Designing a minibinder against the G5P protein

The surface to be covered on the putative Gamma DNA binding protein G5P runs along a strand near its N-terminus and takes in nearby loops and a stretch toward the C-terminus. A 79-residue minibinder lays its fourth strand alongside that target strand, joined by backbone hydrogen bonds. All structures and binding changes here are computed, and none is confirmed by measurement.

Target sequence: MNLQNGTYIKGEIRGVKTREVVKRDTGEHFQFYYVVVEDDPVRDKKDIQLSRDAVNAGLYGKLQGLVGRVALIPAYVNSKNNYLSWHYSGVDLPMLTDRPQAQEKAS

Starting binder: GSEDVPEYIEVKFKGKLFMVIKAPETGPVAVAVAFGKKHLSVVKMYNLKEKLDSKLTKKKAKKLVKKIYKKYKKEIEAQ

Predicted structure:
């Protein structure tokens, strides 16, 4: 896949979600899209916002298909008005880092 | 194949946690360094712009970590 320089979150893809925000001064409704990633073993969940370009490229649905997989999520922190948020870098699928389905428990 | 998962090896060096990543086959290698000391949760990736035509070993991974640490020591130590 892609080994570009940058910041990554290593974790399990737990799901995708959306959030609606209404702008105070205009009343406009905005839909935001996220992938939810859980760092293991710390088990810290992060909502990582997808860009409009990523959503238009179909990344939201593709990430939903990867729920349960462990990946290096390309992401960065953005600071805006003292609010910190995680943002997905680019429009490409993340690099998977989990093992193939060869490991099954016997019991 | 297109479904191949990268090889990776975790390395502790100079009190920091690293992950060396190799793409399948004869593929590029990169080194990631954790922002914390305990877990590879948030990492900074450094592409070595090198390819490795053999399997990634712990010895090779340590060598690559030392190379990246030497090149980016100031940035890595500032984390």
């Amino acid at each position: 896949m892609n080994l570009q320089n940058g910041t990554y979150i290593k974790g399990e893809i737990r799901g995708v979600k959306t959030r609606e925000v209404v702008k105070r001064d205009t009343g406009e409704h905005f839909q935001f899209y996220y992938v939810v990633v859980e760092d293991d073993p710390v088990r810290d969940k992060k909502d990582i916002q997808l860009s409009r370009d990523a959503v238009n490229a179909g990344l939201y649905g593709k990430l939903q298909g990867l729920v349960g997989r462990v990946a290096l999520i390309p992401a960065y922190v953005n600071s805006k008005n003292n609010y910190l948020s995680w943002h997905y870098s680019g429009v490409d699928l993340p690099m998977l880092t989990d093992r193939p389905q060869a490991q099954e428990k016997a019991s | 194949g297109s479904e191949d998962v990268p090889e990776y090896i975790e390395v502790k060096f100079k009190g920091k946690l690293f992950m060396v990543i190799k793409a399948p086959e004869t593929g590029p290698v990169a080194v990631a360094v954790a922002f914390g000391k305990k877990h590879l949760s948030v990492v900074k990736m450094y592409n070595l712009k090198e390819k490795l035509d053999s399997k990634l070993t712990k010895k090779k991974a340590k060598k690559l970590v030392k190379k990246i640490y030497k090149k980016y020591k100031k940035e890595i130590e500032a984390q």

Every edit is made in the binder. Each trial is compared with the parent sequence, the best design up to that point.

Trial 1 makes Lys44Ile and Asn47Tyr in the fourth strand. Lys44 rests on target Gly6, and Asn47 hydrogen-bonds to target Leu3 and Asn5. The modelled interaction is essentially unchanged, and the parent sequence stays. Tyr47 keeps those bonds and packs on Asn5, while Ile44 only grazes the target. The binder shifts, and its gains and losses elsewhere may cancel.

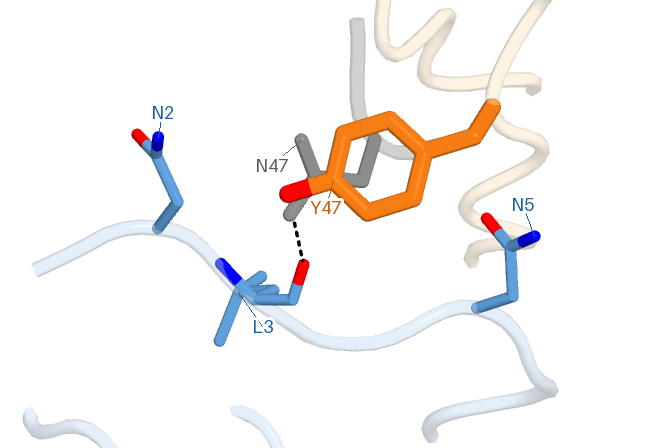
Asn47Tyr is shown with the old side chain in gray, the new one in orange, and target Asn2, Leu3 and Asn5 in blue. Throughout, dashed lines are the polar contacts of just the one model drawn; the text counts only contacts that most of the models share.

Trial 2 pairs Val5Ile, at a loop residue touching target Thr97, with Met19Lys, at a second-strand residue lying against target Lys10. The pair is expected to hurt badly and is dropped. No reliable binding arrangement emerges. A lysine facing Lys10 could be repelled, though the two edits cannot be separated.

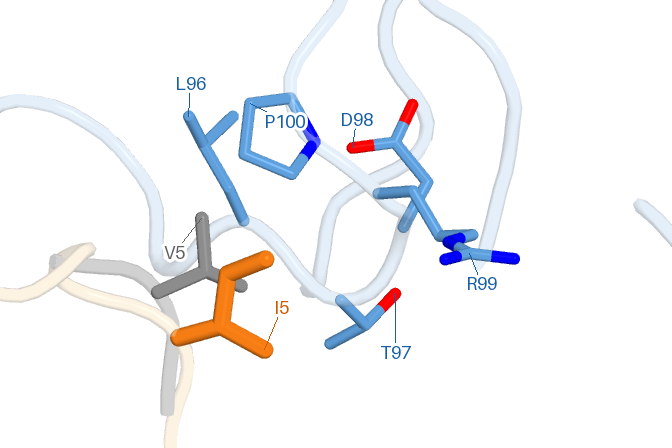
Val5Ile is shown near target Leu96, Thr97 and Arg99.

Trial 3 combines Tyr8Pro, in the N-terminal loop where tyrosine contacts target Thr97, with Lys44Asn, opposite target Gly6. The variant comes out ahead in the prediction, and both edits enter the parent sequence. Pro8 still meets Thr97, and Asn44 makes little contact. The pose moves, giving binder Asp4 a salt bridge to target Arg69. Proline may stiffen the loop usefully, but neither edit can claim the gain alone.

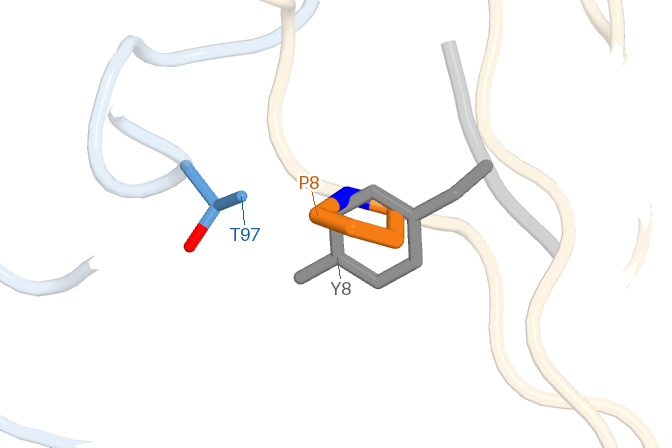
Tyr8Pro is shown beside target Thr97.

Trial 4 makes Leu40Phe, just before the fourth strand, and Tyr46Glu, within it. The old residues only brush target Lys10 and Asn5, respectively. The modelled interaction gets much weaker, and both edits are discarded. The binder has no dependable placement. Such light contacts do not explain this, although these residues might support the binder's own fold.

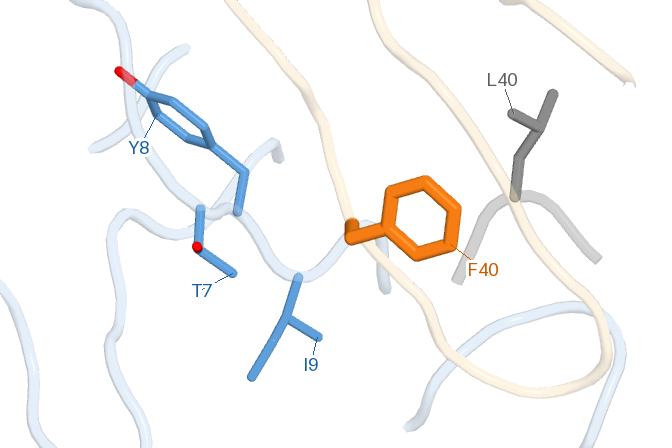
Leu40Phe, with the variant laid onto the earlier pose, is shown near target Thr7, Tyr8 and Ile9.

Trial 5 brings Asp4Tyr and Ala30Met. Asp4 pairs with target Arg69 and touches Leu96, while Ala30, in the third strand, sits against target Leu3. This variant falls far behind in the prediction and is set aside. Tyr4 lies on target Asp98, Arg99 and Pro100, and Met30 still meets Leu3. The salt bridge is gone, as is the backbone bond from binder Glu7 to target Arg99, so a displaced loop may be responsible.

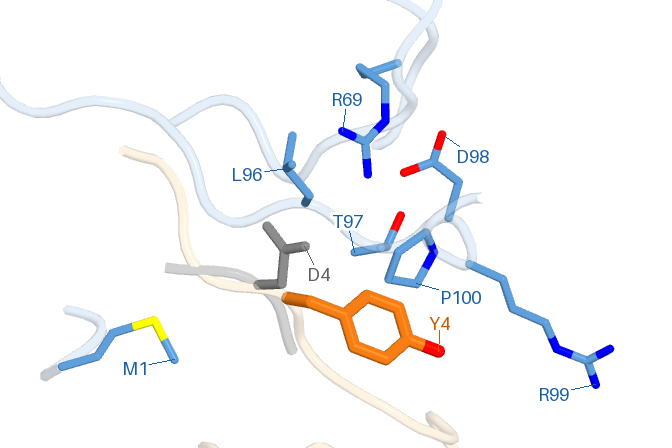
Asp4Tyr is shown with target Arg69, Leu96, Asp98, Arg99 and Pro100.

Trial 6 tests Glu7Trp and Ile21Tyr. Glu7 makes that backbone bond to target Arg99, and Ile21, in the second strand, packs against target Leu72. The edits are expected to hurt severely, so neither is kept. The complex cannot be modelled with confidence. Either large ring might crowd its surroundings.

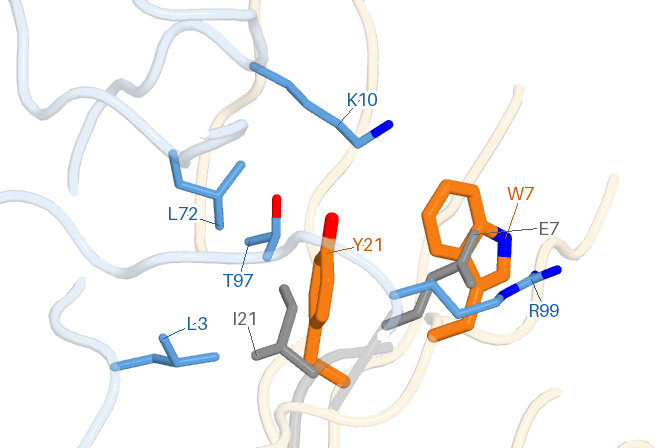
Ile21Tyr and Glu7Trp are shown with target Leu3, Leu72 and Arg99.

Trial 7 makes Ile21Leu, again opposite target Leu72, and Lys22Asp, at a residue forming a salt bridge with target Glu104. The modelled interaction gets far weaker, and the parent sequence stands. No trustworthy pose is found. Reversing the charge beside Glu104 is the likelier cause, since leucine preserves the hydrophobic character of position 21.

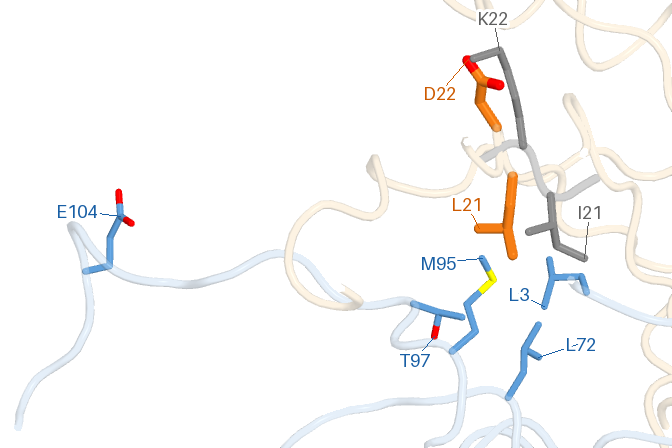
Ile21Leu and Lys22Asp are shown with target Leu72 and Glu104.

Trial 8 has one edit, His39Asp, at a loop residue lying on target Pro41 and Val42. It is expected to hurt and is not retained. Asp39 reaches only Pro41, and the binder's N-terminal loop also loses contacts. A short, charged side chain probably covers this nonpolar patch less well than a ring does.

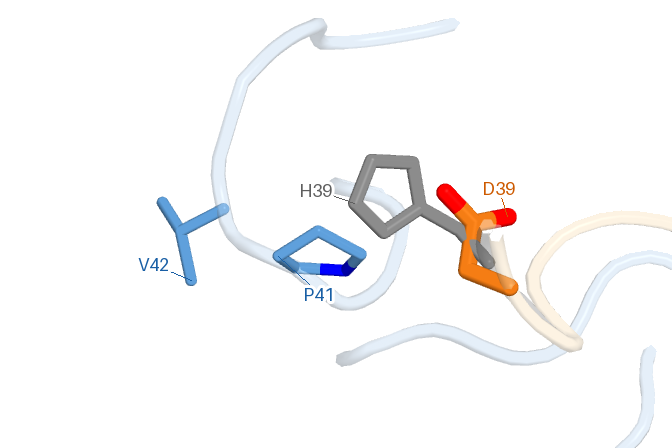
His39Asp is shown beside target Pro41 and Val42.

Trial 9 makes Met45Ile in the fourth strand. Met45 packs on target Leu3 and Tyr8 and shares a backbone bond with Gly6. The variant comes out far behind in the prediction and is dropped. Its placement on the target is uncertain. Isoleucine is also hydrophobic, so the site probably needs methionine's length and unbranched shape.

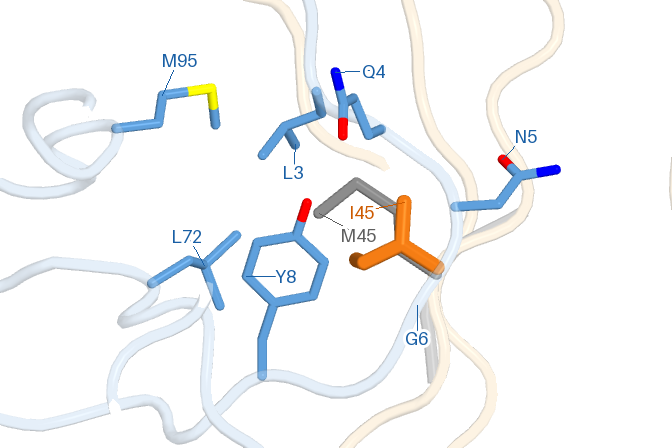
Met45Ile is shown among target Leu3, Asn5, Gly6 and Tyr8.

Trial 10 joins Val43Arg with Leu56His. Val43, in the fourth strand, meets target Tyr8 through both backbone and side chain, while Leu56, in a loop, scarcely reaches target Gln101. Together they are expected to hurt greatly, and both are discarded. No convincing complex forms in the model. Arginine would put positive charge near target Lys10, though His56 may share the blame.

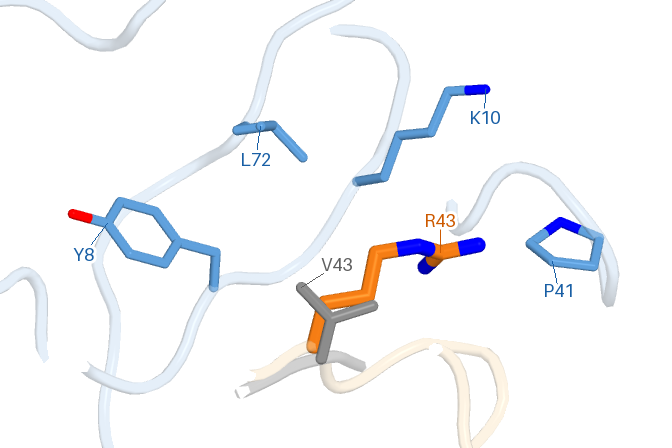
Val43Arg is shown near target Tyr8, Lys10 and Leu72.

Trial 11 makes Pro6Leu in the N-terminal loop, where proline touches target Gln101 and Glu104. The modelled interaction gets stronger, and Leu6 joins the parent sequence. It packs on target Met1 and Met95 and forms a backbone bond with Leu96. Binder Glu3 takes over the Arg69 salt bridge from Asp4. Leucine offers a longer nonpolar side chain and the backbone NH that proline lacks, and either could help the loop settle.

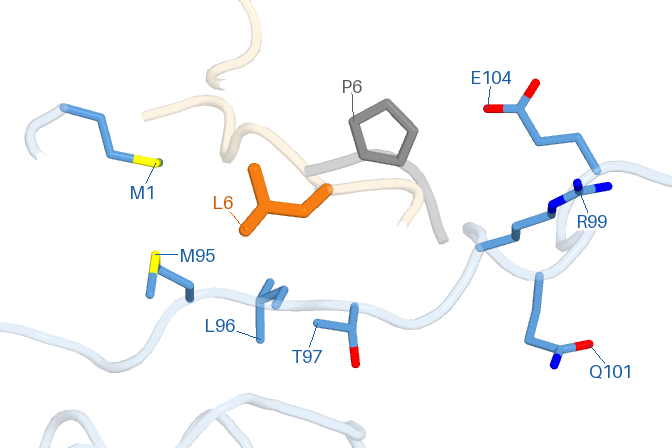
Pro6Leu is shown with target Met1, Met95, Leu96, Gln101 and Glu104.

Trial 12 tries Val43Tyr, replacing the valine that rests on target Tyr8. It comes out behind in the prediction, and valine stays. Tyr43 keeps the backbone bond but packs on target Lys10 instead. Binder Glu10 gains a salt bridge to that lysine, while binder Met19 loses contact with it. The ring may fit poorly among its present neighbours.

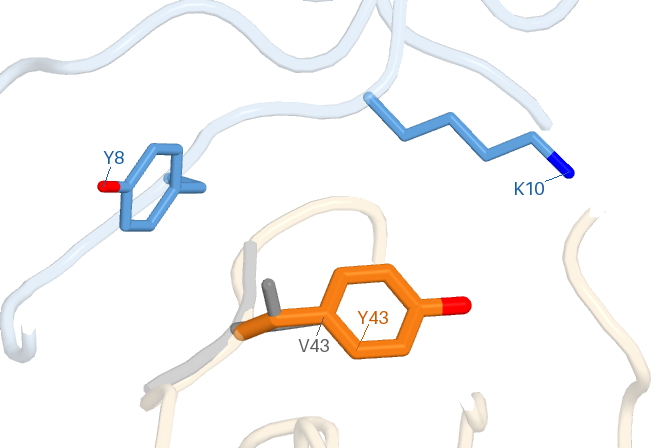
Val43Tyr is shown with target Tyr8 and Lys10.

Trial 13 makes Ser41Thr and Tyr46Gln. Ser41, just before the fourth strand, shares a backbone bond with target Lys10 and touches target Asp39, while Tyr46 skims target Asn5. The modelled interaction gets much weaker, and neither edit is kept. Yet those contacts persist, and Thr41 adds a hydrogen bond to the backbone of target Asp40. The contacts leave this loss unexplained.

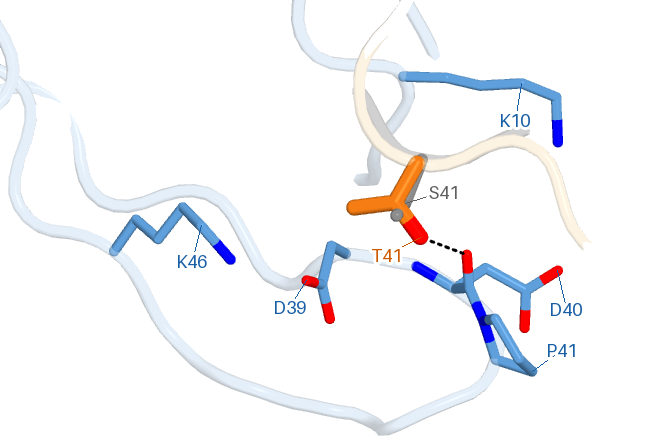
Ser41Thr is shown with target Lys10, Asp39 and Asp40.

Trial 14 combines Ile21Leu and Val43Tyr. Ile21 now touches target Leu3 and Leu72, and Val43 lies on target Tyr8. The combination is expected to help, and both edits pass into the parent sequence. Leu21 packs on Leu72 alone, and Tyr43 on target Lys10. The pose shifts and the Arg69 salt bridge is lost, but binder Val5 and Glu7 form backbone bonds to target Leu96 and Arg99. Since Val43Tyr alone fell behind on the same parent sequence, Leu21 makes the difference here, perhaps by letting the binder seat itself in a way that suits the ring.

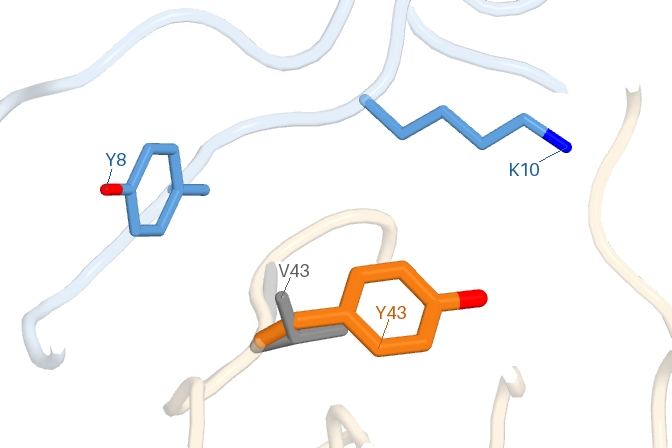
Val43Tyr is shown beside target Tyr8 and Lys10.

Trial 15 makes Asn44Met, at a strand residue that now hydrogen-bonds to target Thr7. The variant lands far behind in the prediction, so asparagine remains. Met44 packs on target Gly6 but loses the hydrogen bond. In this pose, Thr7 appears to need a short polar partner.

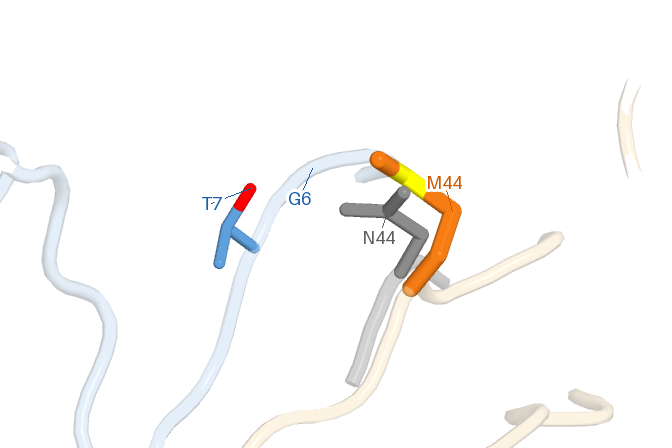
Asn44Met is shown opposite target Gly6 and Thr7.

Trial 16 pairs Met45Ile with Tyr46Arg. Met45 now rests on target Asn5 and Tyr8, and Tyr46 is at the fringe of Asn5. The edits are expected to hurt substantially and are dropped. Ile45 keeps Tyr8 and the backbone bond to target Gly6 but loses Asn5, while Arg46 makes little contact. The binder shifts and its loop loses the backbone bonds to target Leu96 and Arg99. Isoleucine's shorter reach is again suspect, though Arg46 may contribute.

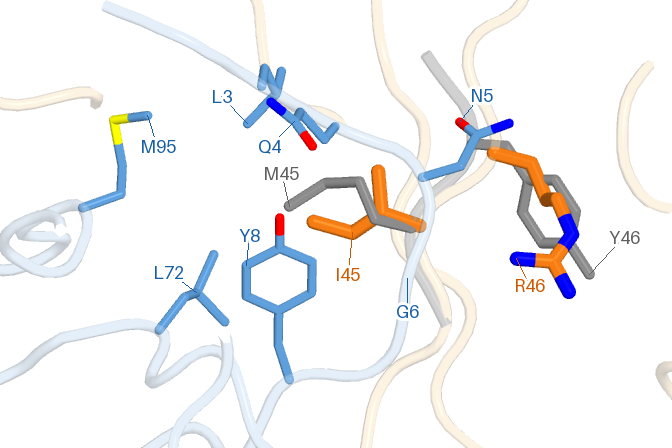
Met45Ile and Tyr46Arg are shown with target Asn5, Gly6 and Tyr8.

Trial 17 makes Glu10Tyr, in the first strand, and Tyr43Leu. Glu10 only just reaches target Lys10, whereas Tyr43 packs against it. The modelled interaction gets far weaker, and the parent sequence is retained. Leu43 keeps its backbone bond to target Tyr8 but no longer covers Lys10, and Tyr10 hardly touches it. The binder also loses packing on target Thr97 and Thr7. Taking both a ring and a nearby negative charge away from the lysine may explain the decline.

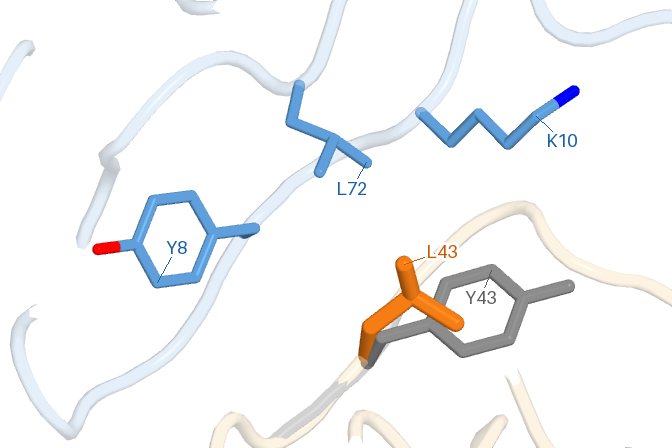
Tyr43Leu is shown with target Tyr8, Lys10 and Leu72.

The best design overall comes from trial 14 and carries Pro6Leu, Tyr8Pro, Ile21Leu, Val43Tyr and Lys44Asn. It comes out far ahead of the starting binder in the prediction, with a confidently modelled interface.

Final binder: GSEDVLEPIEVKFKGKLFMVLKAPETGPVAVAVAFGKKHLSVYNMYNLKEKLDSKLTKKKAKKLVKKIYKKYKKEIEAQ

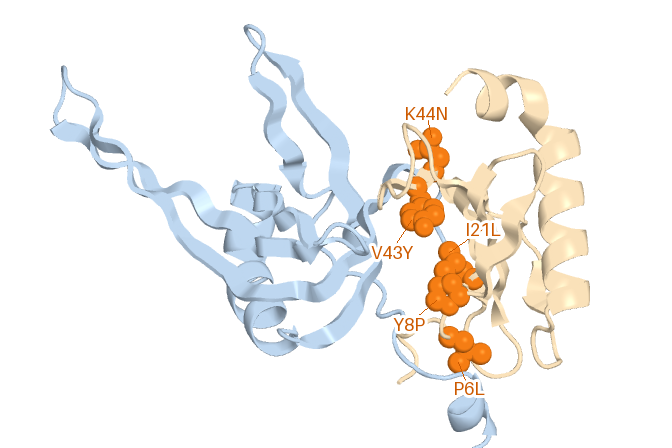
The whole final complex is shown with the target in pale blue, the binder in pale orange, and side chains that differ from the start as orange spheres.

The predictions favor a binder whose residues 41, 43 and 45 pair through the backbone with target Lys10, Tyr8 and Gly6. Along that edge they favor a short polar asparagine at 44 for target Thr7, a long unbranched methionine at 45 for target Asn5 and Tyr8, and tyrosine at 43 for Lys10, provided leucine is at 21. Nonpolar Met19 and Leu21 cover target Leu72, while Pro28 and Ala30 meet target Leu3. The N-terminal loop does best with leucine at 6, proline at 8, and backbone bonds from residues 5 and 7 to target Leu96 and Arg99.

The predictions disfavor aspartate at 39, isoleucine at 45 and, in the final pose, methionine at 44. Paired edits give less certain warnings against positive charge near target Lys10, negative charge at 22, and large rings at 4, 7 or 21. They also suggest caution at Tyr46, which hardly touches the target, although every variant that replaces it falls far behind.